# Minibinder edits against a LAGLIDADG homing endonuclease domain protein

The target was a homing endonuclease LAGLIDADG domain-containing protein from Bacteria candidate phyla.

Target sequence, possibly one domain of the protein: MLTKDYIVGLVDGEGSFTAYVRNPDQINRTTRRVKIEPRFYVKLIEKDKVILDALKEYFKCGNVYFQKDNRENHQHCYRFEVANRTDLAEIIIPFFKENRLRFPSKRYDFQIFCEIMRRIRKGEHLIPSGLRDLYKLKQKMH

Starting minibinder sequence: MTKEEEEKVKKAAKLIVKVEDLYEEADKLSLEQLEEVLKEIDIYEKWINELVPSPELKEEIKIIKEDFEEKYEEKKQ

Computed backbone of the complex, before any changes:
């Protein structure tokens, strides 16, 4: 099965720590509540899907989704994704704090991702100024 | 805004985050658990509407309450 060092190397090369943050200047509908969606994912070509299944088994959270690529001459992909905030806070973040990423760009994105999660846990995304600050913070990610 | 008002806004925001986290797990909740959650949300909504000077948080608690009510009705069927 996958080892911790293997996962760190895989995520250094192929992993992403990111977030959707709603642009605070857009008109908000009263029935639409999604303001921020932090995500961790690994995207691989279709034939490498077995590795994504192994990630899901290792972390015991997340899902593997098919990702169609409509661009000419591109292979279809699958994505292992964790978007549940509790799983991100209790499983994903602690794993990469204990098993250090080595690519400087990935470490930087992970640090911003952790700060985004810290602010979400305090409810800052629910306040206009907090969401604006989160939007600016997200823009610093690669 | 006064310091007292700021603390109420921060407290309300944290309560709503607690409810948002619970909603991520709503499919796993029983009907009885959903009923208990809705009772708690009603208490939070009442307090926020009466005492918290944030139109934004009043709207947020309303939206998440409606989401839970929809989940409850789906599970009843």
């Amino acid at each position: 099965m996958l080892t911790k060092d293997y996962i760190v190397g895989l995520v250094d090369g192929e992993g992403s720590f990111t977030a959707y943050v709603r642009n605070p200047d857009q008109i908000n509908r009263t029935t639409r509540r999604v303001k921020i969606e932090p995500r961790f994912y690994v995207k691989l070509i279709e034939k490498d899907k077995v590795i994504l299944d192994a990630l899901k088994e290792y972390f015991k959270c997340g899902n593997v989704y098919f990702q169609k690529d409509n661009r000419e001459n591109h292979q279809h992909c699958y994505r292992f994704e964790v978007a549940n905030r509790t799983d991100l806070a209790e499983i994903i973040i602690p794993f990469f704090k204990e098993n250090r990423l080595r690519f400087p760009s990935k470490r930087y994105d992970f640090q911003i991702f952790c700060e985004i999660m810290r602010r979400i846990r305090k409810g800052e995304h629910l306040i206009p100024s907090g969401l604006r600050d989160l939007y600016k913070l997200k823009q610093k990610m690669h | 805004m006064t310091k007292e008002e700021e603390e109420k806004v921060k407290k309300a925001a944290k309560l709503i985050v607690k409810v948002e986290d619970l909603y991520e797990e709503a499919d796993k909740l029983s009907l009885e658990q959903l009923e208990e959650v809705l009772k708690e949300i009603d208490i939070y909504e009442k307090w926020i509407n009466e005492l918290v000077p944030s139109p934004e948080l009043k709207e947020e608690i309303k939206i998440i309450k409606e989401d839970f009510e929809e989940k409850y009705e789906e599970k009843k069927q």

All structures and outcomes described here are computed predictions that have not been checked by measurement.

## E20Y

The E20Y mutant was predicted to bind far worse than its parent, the starting design. Glu20, on binder helix 1, had formed a salt bridge with target Arg85 and a hydrogen bond with target His125. With tyrosine there, the binder could not be placed reliably. A bulky, neutral ring probably could not stand in for the charged carboxylate.

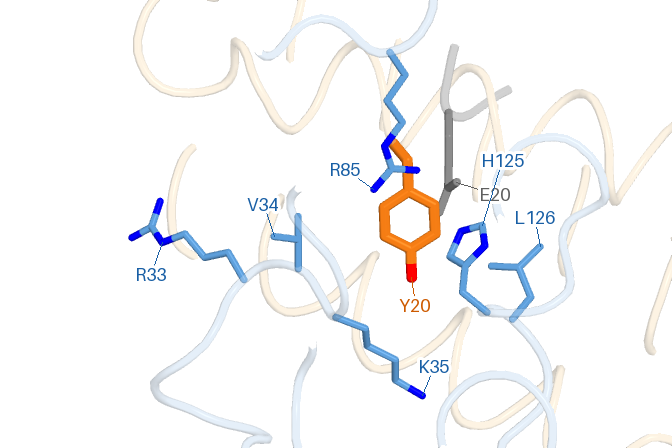
E20Y near target Arg85, His125 and Leu126, with the old side chain in gray, the new one in orange and target residues in blue. Each close-up shows one of several predicted models, with close polar atoms joined by dashes; the description keeps to bonds found in a majority of the models.

## L57W

With L57W, on binder helix 3, computed binding went down sharply. Leu57 had rested against target Leu126, and the mutant had no dependable binding position. Tryptophan is also hydrophobic, so its size or shape was the likely problem.

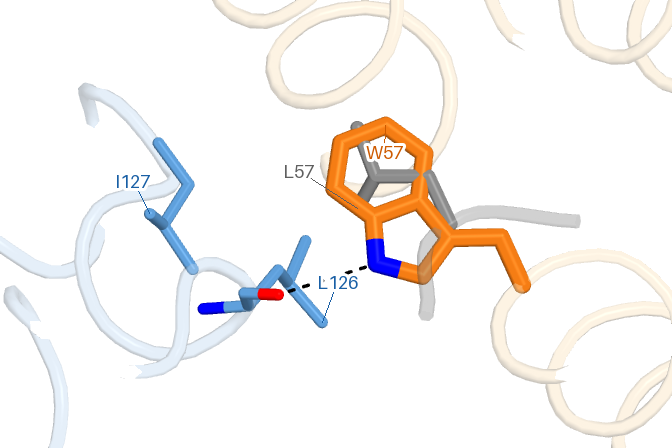
L57W beside target Leu126 and Ile127.

## E24W, E25N, L57I and I63Y

Combining E24W, E25N, L57I and I63Y was expected to give a much weaker binder. Trp24 still lay against target Asn84 and Arg85, but a backbone hydrogen bond with Asn84 replaced the bond to the Arg85 backbone. Binder Asn25 preserved a hydrogen bond to Asn84. On helix 3, Ile57 only grazed target Leu126, while Tyr63 gained packing against target Arg32 and Arg33. The losses at positions 24 and 57 may have outweighed that gain.

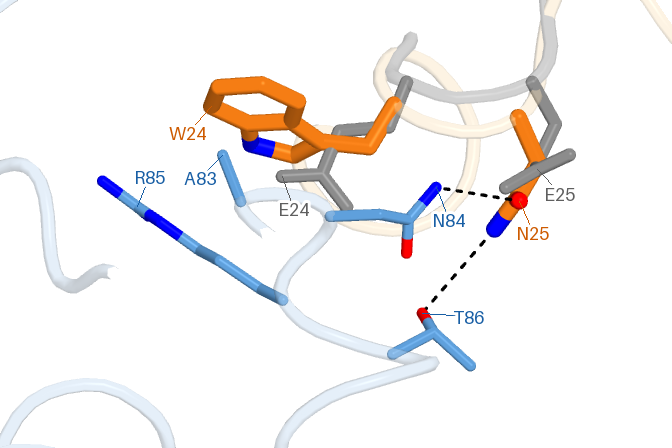
E24W and E25N with target Ala83 through Thr86.

## I16L, E25I, L57I and I63A

The mutant carrying I16L, E25I, L57I and I63A was predicted to bind far worse. Binder Leu16 and Ile57 both stayed against target Leu126, and Ala63 remained peripheral, but Ile25 could not supply the hydrogen bond to target Asn84. Binder Glu24 picked up a bond to Asn84, and Glu20 gained contact with Leu126, so the contacts did not readily explain so large a drop.

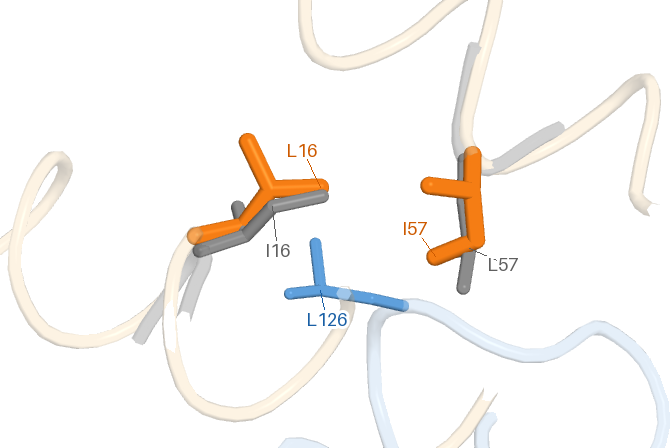
L57I and I16L around target Leu126.

## V17Q, E20L, E60D and I63D

Computed binding fell steeply with V17Q, E20L, E60D and I63D. In the parent, Val17 had leaned on target Arg121, while Glu20 and Glu60 paired with target Arg85 and Lys35, respectively. No trustworthy complex emerged for the mutant. Losing Glu20 was a plausible cause, given E20Y, although the other edits may have contributed.

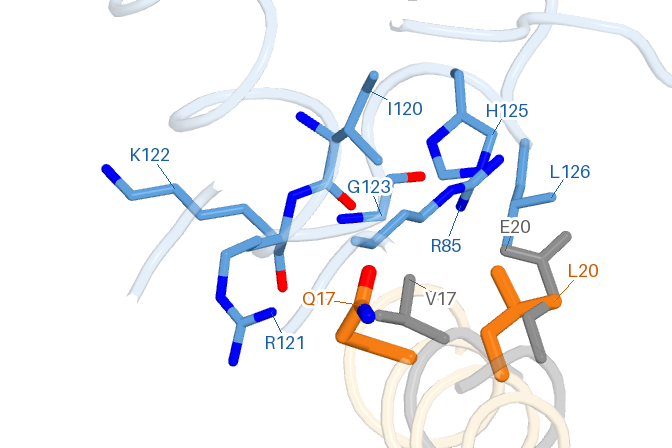
V17Q and E20L near target Arg85, Arg121 and His125.

## E20K

E20K was expected to make a weaker binder. Lys20 made neither of the glutamate's bonds to target Arg85 and His125, and only brushed target Leu126. The salt bridge from binder Asp21 to target Arg121 also disappeared. A positive side chain was probably a poor match for a site beside an arginine.

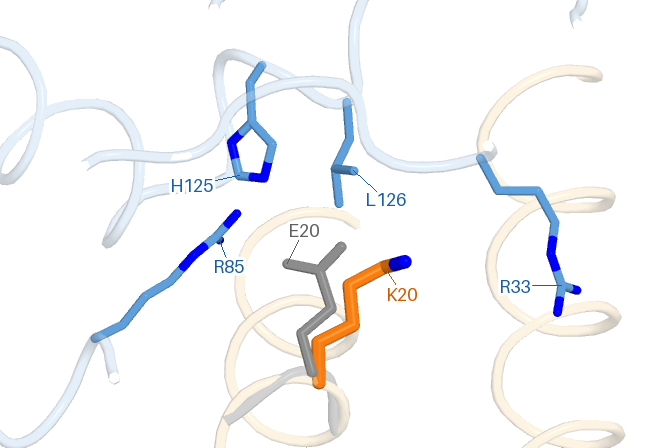
E20K with target Arg33, Arg85, His125 and Leu126.

## A13F, E20D, E24R and I63V

Together, A13F, E20D, E24R and I63V sent computed binding far down. The mutant's placement was too uncertain to assign contacts. Phenylalanine may have crowded target Gly123, where Ala13 had sat. Asp20 may also have been too short to reach its partners, and Arg24 may have been repelled by target Arg85.

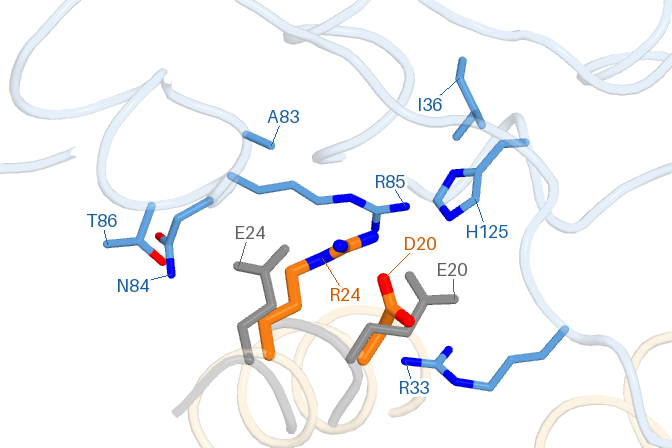
E24R and E20D laid onto the parent's pose, near target Asn84, Arg85 and His125.

## V9L, V17M, E25Q and I63E

A much weaker binder was expected from V9L, V17M, E25Q and I63E. The parent's Val17 had contacted target Arg121 and its Glu25 had bonded to target Asn84, while Val9 and Ile63 hardly reached the target. The mutant settled into no reliable arrangement, leaving the cause unclear.

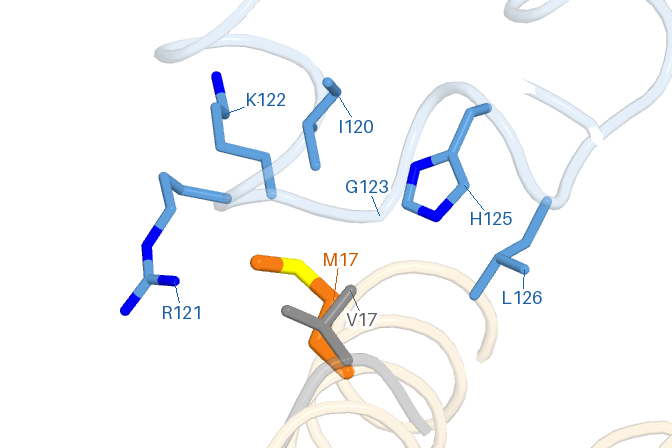
V17M laid onto the parent's pose, near target Arg121, Gly123 and Leu126.

## Y23W

The Y23W mutant was predicted to bind better and became the parent. Tyr23, on binder helix 1, had only skimmed target Arg33, and Trp23 made no consistent target contact. The contacts therefore did not explain the gain, though the larger ring might have improved the binder's own packing.

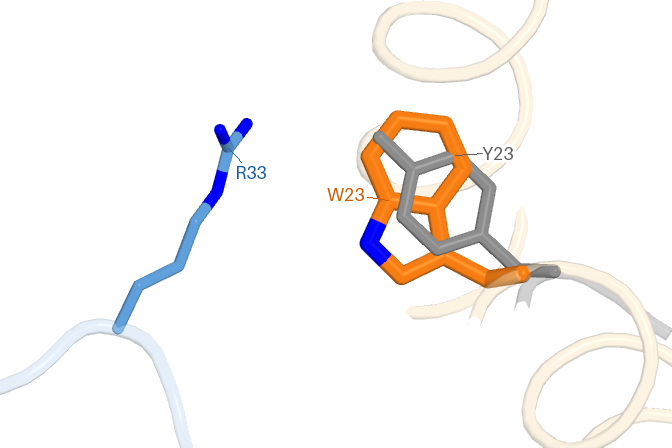
Y23W with target Arg33.

## E24Q

Computed binding went up with E24Q, which was carried forward alongside Y23W. In the parent, Glu24 had lain against target Asn84 and Arg85, making both a salt bridge with Arg85 and a hydrogen bond to its backbone. Gln24 kept that hydrogen bond and added another to the backbone of target Ala83. Its salt bridge was gone, as was the one between binder Asp21 and target Arg121. An amide can both donate and accept hydrogen bonds, which may suit this exposed backbone better than a carboxylate does.

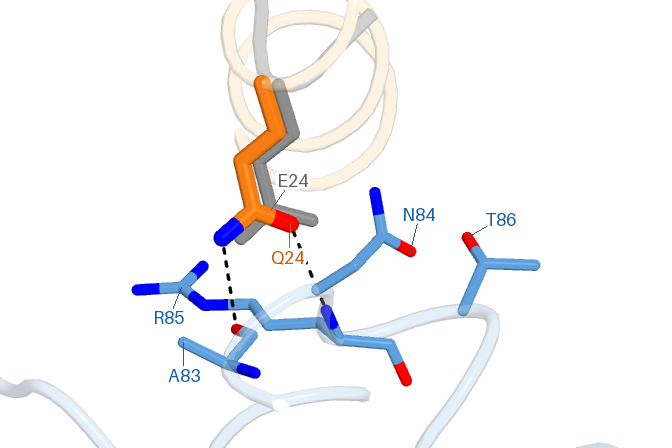
E24Q beside target Ala83, Asn84, Arg85 and Thr86.

## K10Y, V17A, E25D and I63D

The combination of K10Y, V17A, E25D and I63D was expected to be a stronger binder, and all four edits entered the parent. Lys10 had lacked a steady partner, whereas Tyr10 packed against target Ile127. Binder Val9 and Ala13 joined it there, although Leu57 lost its contact with Ile127.

Ala17 traded the valine's packing on target Arg121 for light contacts in that area, and binder Lys14 gained a backbone-to-backbone hydrogen bond with target Lys122. Asp25 kept the bond to target Asn84, and Asp63 had no lasting contact. The smaller residue at 17 may have let helix 1 settle closer while tyrosine covered a hydrophobic side chain, but no edit was tested alone.

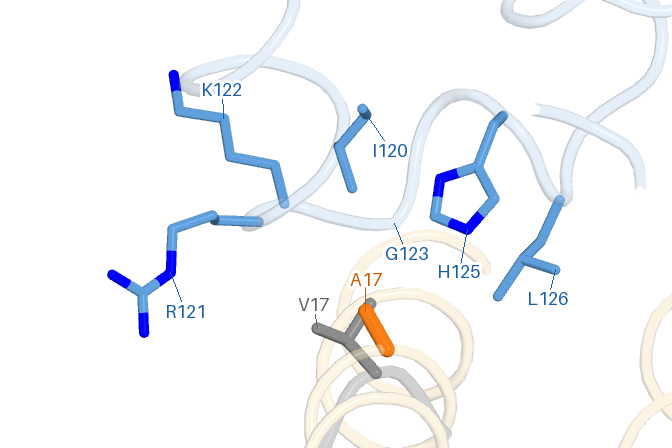
V17A with target Ile120 through Gly123, His125 and Leu126.

## A13L, D21L, D63S and D67E

With A13L, D21L, D63S and D67E, the design was predicted to bind far worse. Leu13 contacted target Leu126 and Ile127 but no longer Gly123. Binder Val9 and Tyr10 came off Ile127, and Lys14 lost its backbone bond, suggesting that the larger leucine wedged the helix away. Elsewhere, Leu21 met target Arg85, Ser63 grazed target Arg33, and Glu67 touched Arg33 without the former salt bridge.

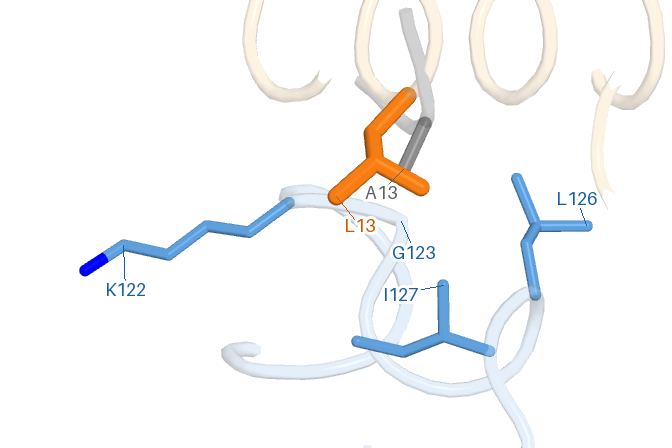
A13L near target Lys122, Gly123, Leu126 and Ile127.

## A17F, Q24S, E56K and E60Y

A17F, Q24S, E56K and E60Y lowered computed binding greatly. No credible binding position was found. Phenylalanine may not have fitted where Ala17 sat, serine may have fallen short of the target Arg85 backbone, and Tyr60 could not keep the salt bridge to target Lys35. The charge reversal at position 56, beside target Pro128, could not be judged separately.

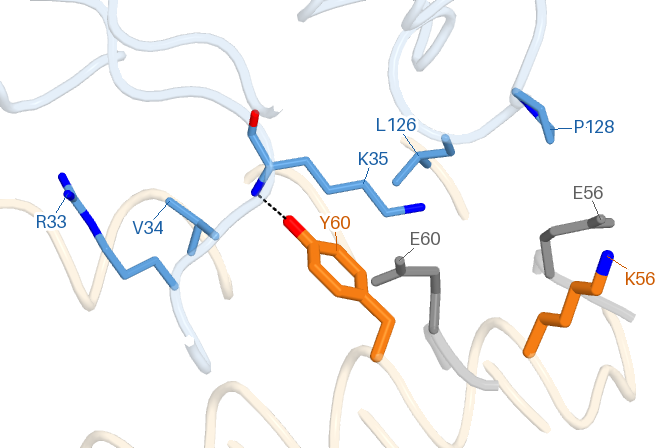
E60Y and E56K with target Lys35, Leu126 and Pro128.

## L57W on the updated parent

Tried on this parent, L57W was again predicted to bind far worse. Leu57 had still rested on target Leu126, and the mutant again could not be positioned with confidence. The same result in two backgrounds suggested limited room at this site.

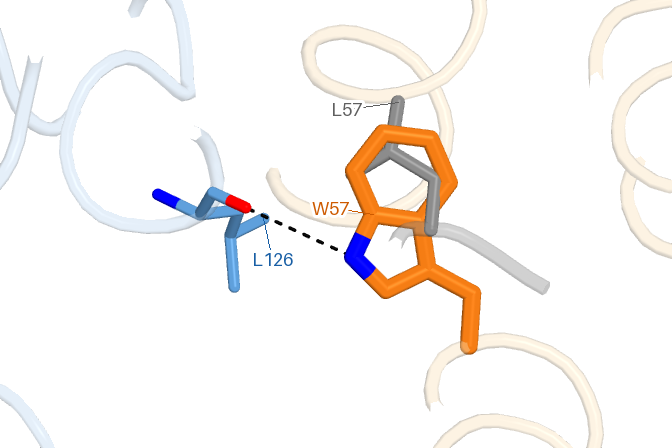
L57W next to target Leu126.

## V9Y, Y10E, K14E and A17V

The V9Y, Y10E, K14E and A17V mutant was expected to be a much weaker binder. Binder positions 9, 10 and 13 all lost their packing on target Ile127, Ala13 left target Gly123, and Glu20 left target Leu126. Glu14 lacked the backbone bond to target Lys122, while Val17 regained contact with target Arg121. This fitted the idea that close seating of helix 1 mattered, without singling out an edit.

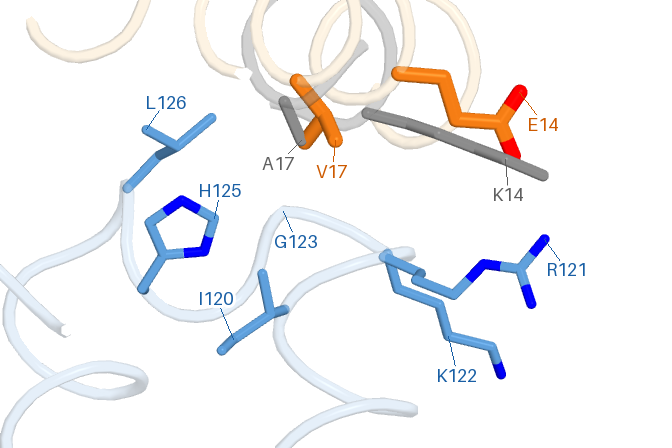
A17V and K14E near target Arg121, Lys122 and Gly123.

## D67L

D67L left computed binding about unchanged, and the parent was kept. Asp67, on binder helix 3, had formed a salt bridge with target Arg33, whereas Leu67 found no steady partner. That bridge apparently contributed little, as is common for charge pairs exposed to water.

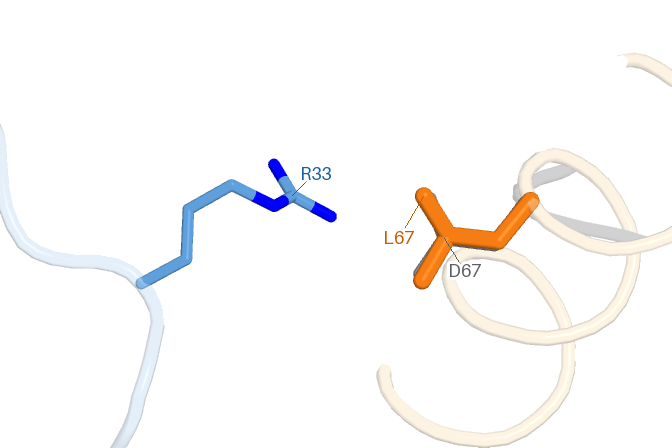
D67L with target Arg33.

## Q24W

Computed binding dropped a long way with Q24W. Trp24 lay against target Ala83 and Asn84 but lacked the glutamine's hydrogen bond to the target Arg85 backbone. Binder Lys14 also lost its backbone bond to target Lys122, so the bulky ring may have shifted helix 1 well beyond the edited site.

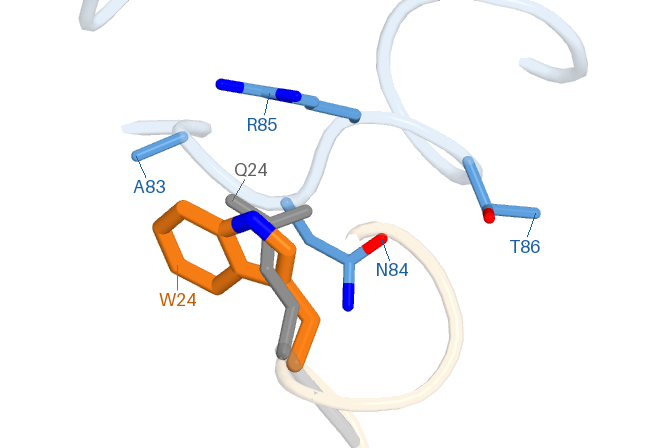
Q24W beside target Ala83 through Thr86.

## K14W

The K14W mutant was predicted to bind about as well as the parent and was not adopted. Trp14 still contacted target Lys122, though without the backbone hydrogen bond, and binder Lys18 came near the like-charged target Arg121. Either the ring's packing compensated, or that bond was not decisive by itself.

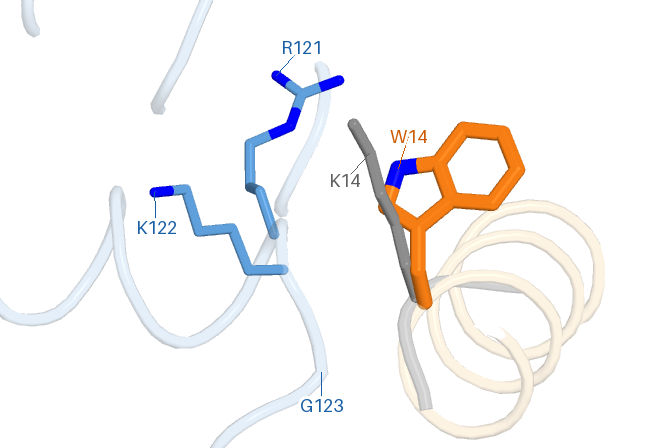
K14W with target Arg121, Lys122 and Gly123.

## Q24E, D25Q, L57M and D67G

Q24E, D25Q, L57M and D67G were expected to yield a far weaker binder. The modelled complex was too uncertain to show new contacts. Q24E undid an earlier gain, D25Q and L57M altered the partners of target Asn84 and Leu126, and glycine may have destabilized helix 3. Their separate effects were unknown.

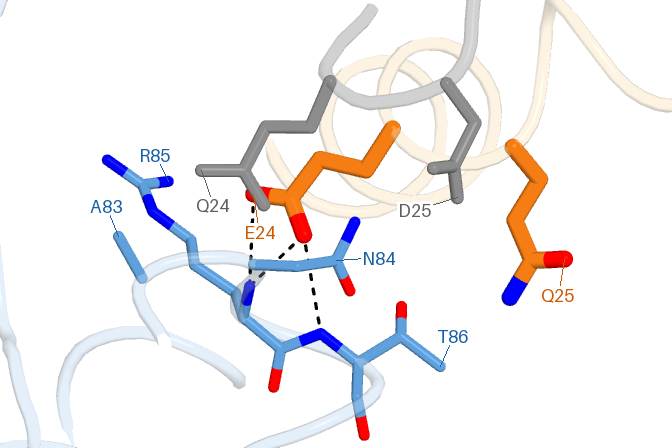
Q24E and D25Q near target Ala83 through Thr86.

## The final design

The best design carried K10Y, V17A, Y23W, E24Q, E25D and I63D, and was predicted to bind far better than the starting minibinder.

Final sequence: MTKEEEEKVYKAAKLIAKVEDLWQDADKLSLEQLEEVLKEIDIYEKWINELVPSPELKEEIKDIKEDFEEKYEEKKQ

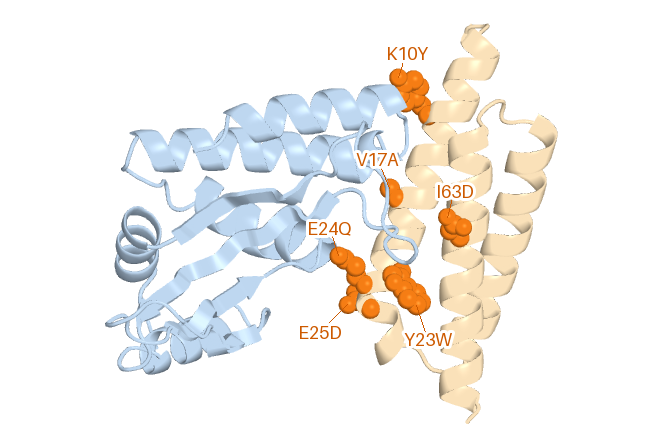
The final complex, with the target in pale blue, the binder in pale orange and side chains that differ from the start as orange spheres.

## What this target wants from a binder

The predictions favored an interface carried mainly by binder helix 1. Glutamate at 20 bridged target Arg85 and His125, and every mutant that replaced it fared worse. Glutamine at 24, bonding to the target Arg85 backbone, outperformed glutamate and tryptophan. Asp25 supplied a hydrogen bond to target Asn84, and Trp23 helped for reasons the contacts did not show.

They also favored covering target Ile127 with binder Val9, Tyr10 and Ala13, and target Leu126 with binder Ile16 and Leu57. Alanines at 13 and 17 appeared to suit this close approach, although that evidence came from combined edits. On helix 3, Glu60 paired with target Lys35 and Glu56 met target Pro128, but neither was tested alone.

The changes to avoid were replacing Glu20, putting tryptophan at 24 or 57 and, probably, adding bulk at 13 or 17. Tryptophan at 14 and leucine at 67 made little difference to predicted binding, so not every modelled hydrogen bond or salt bridge needed preserving.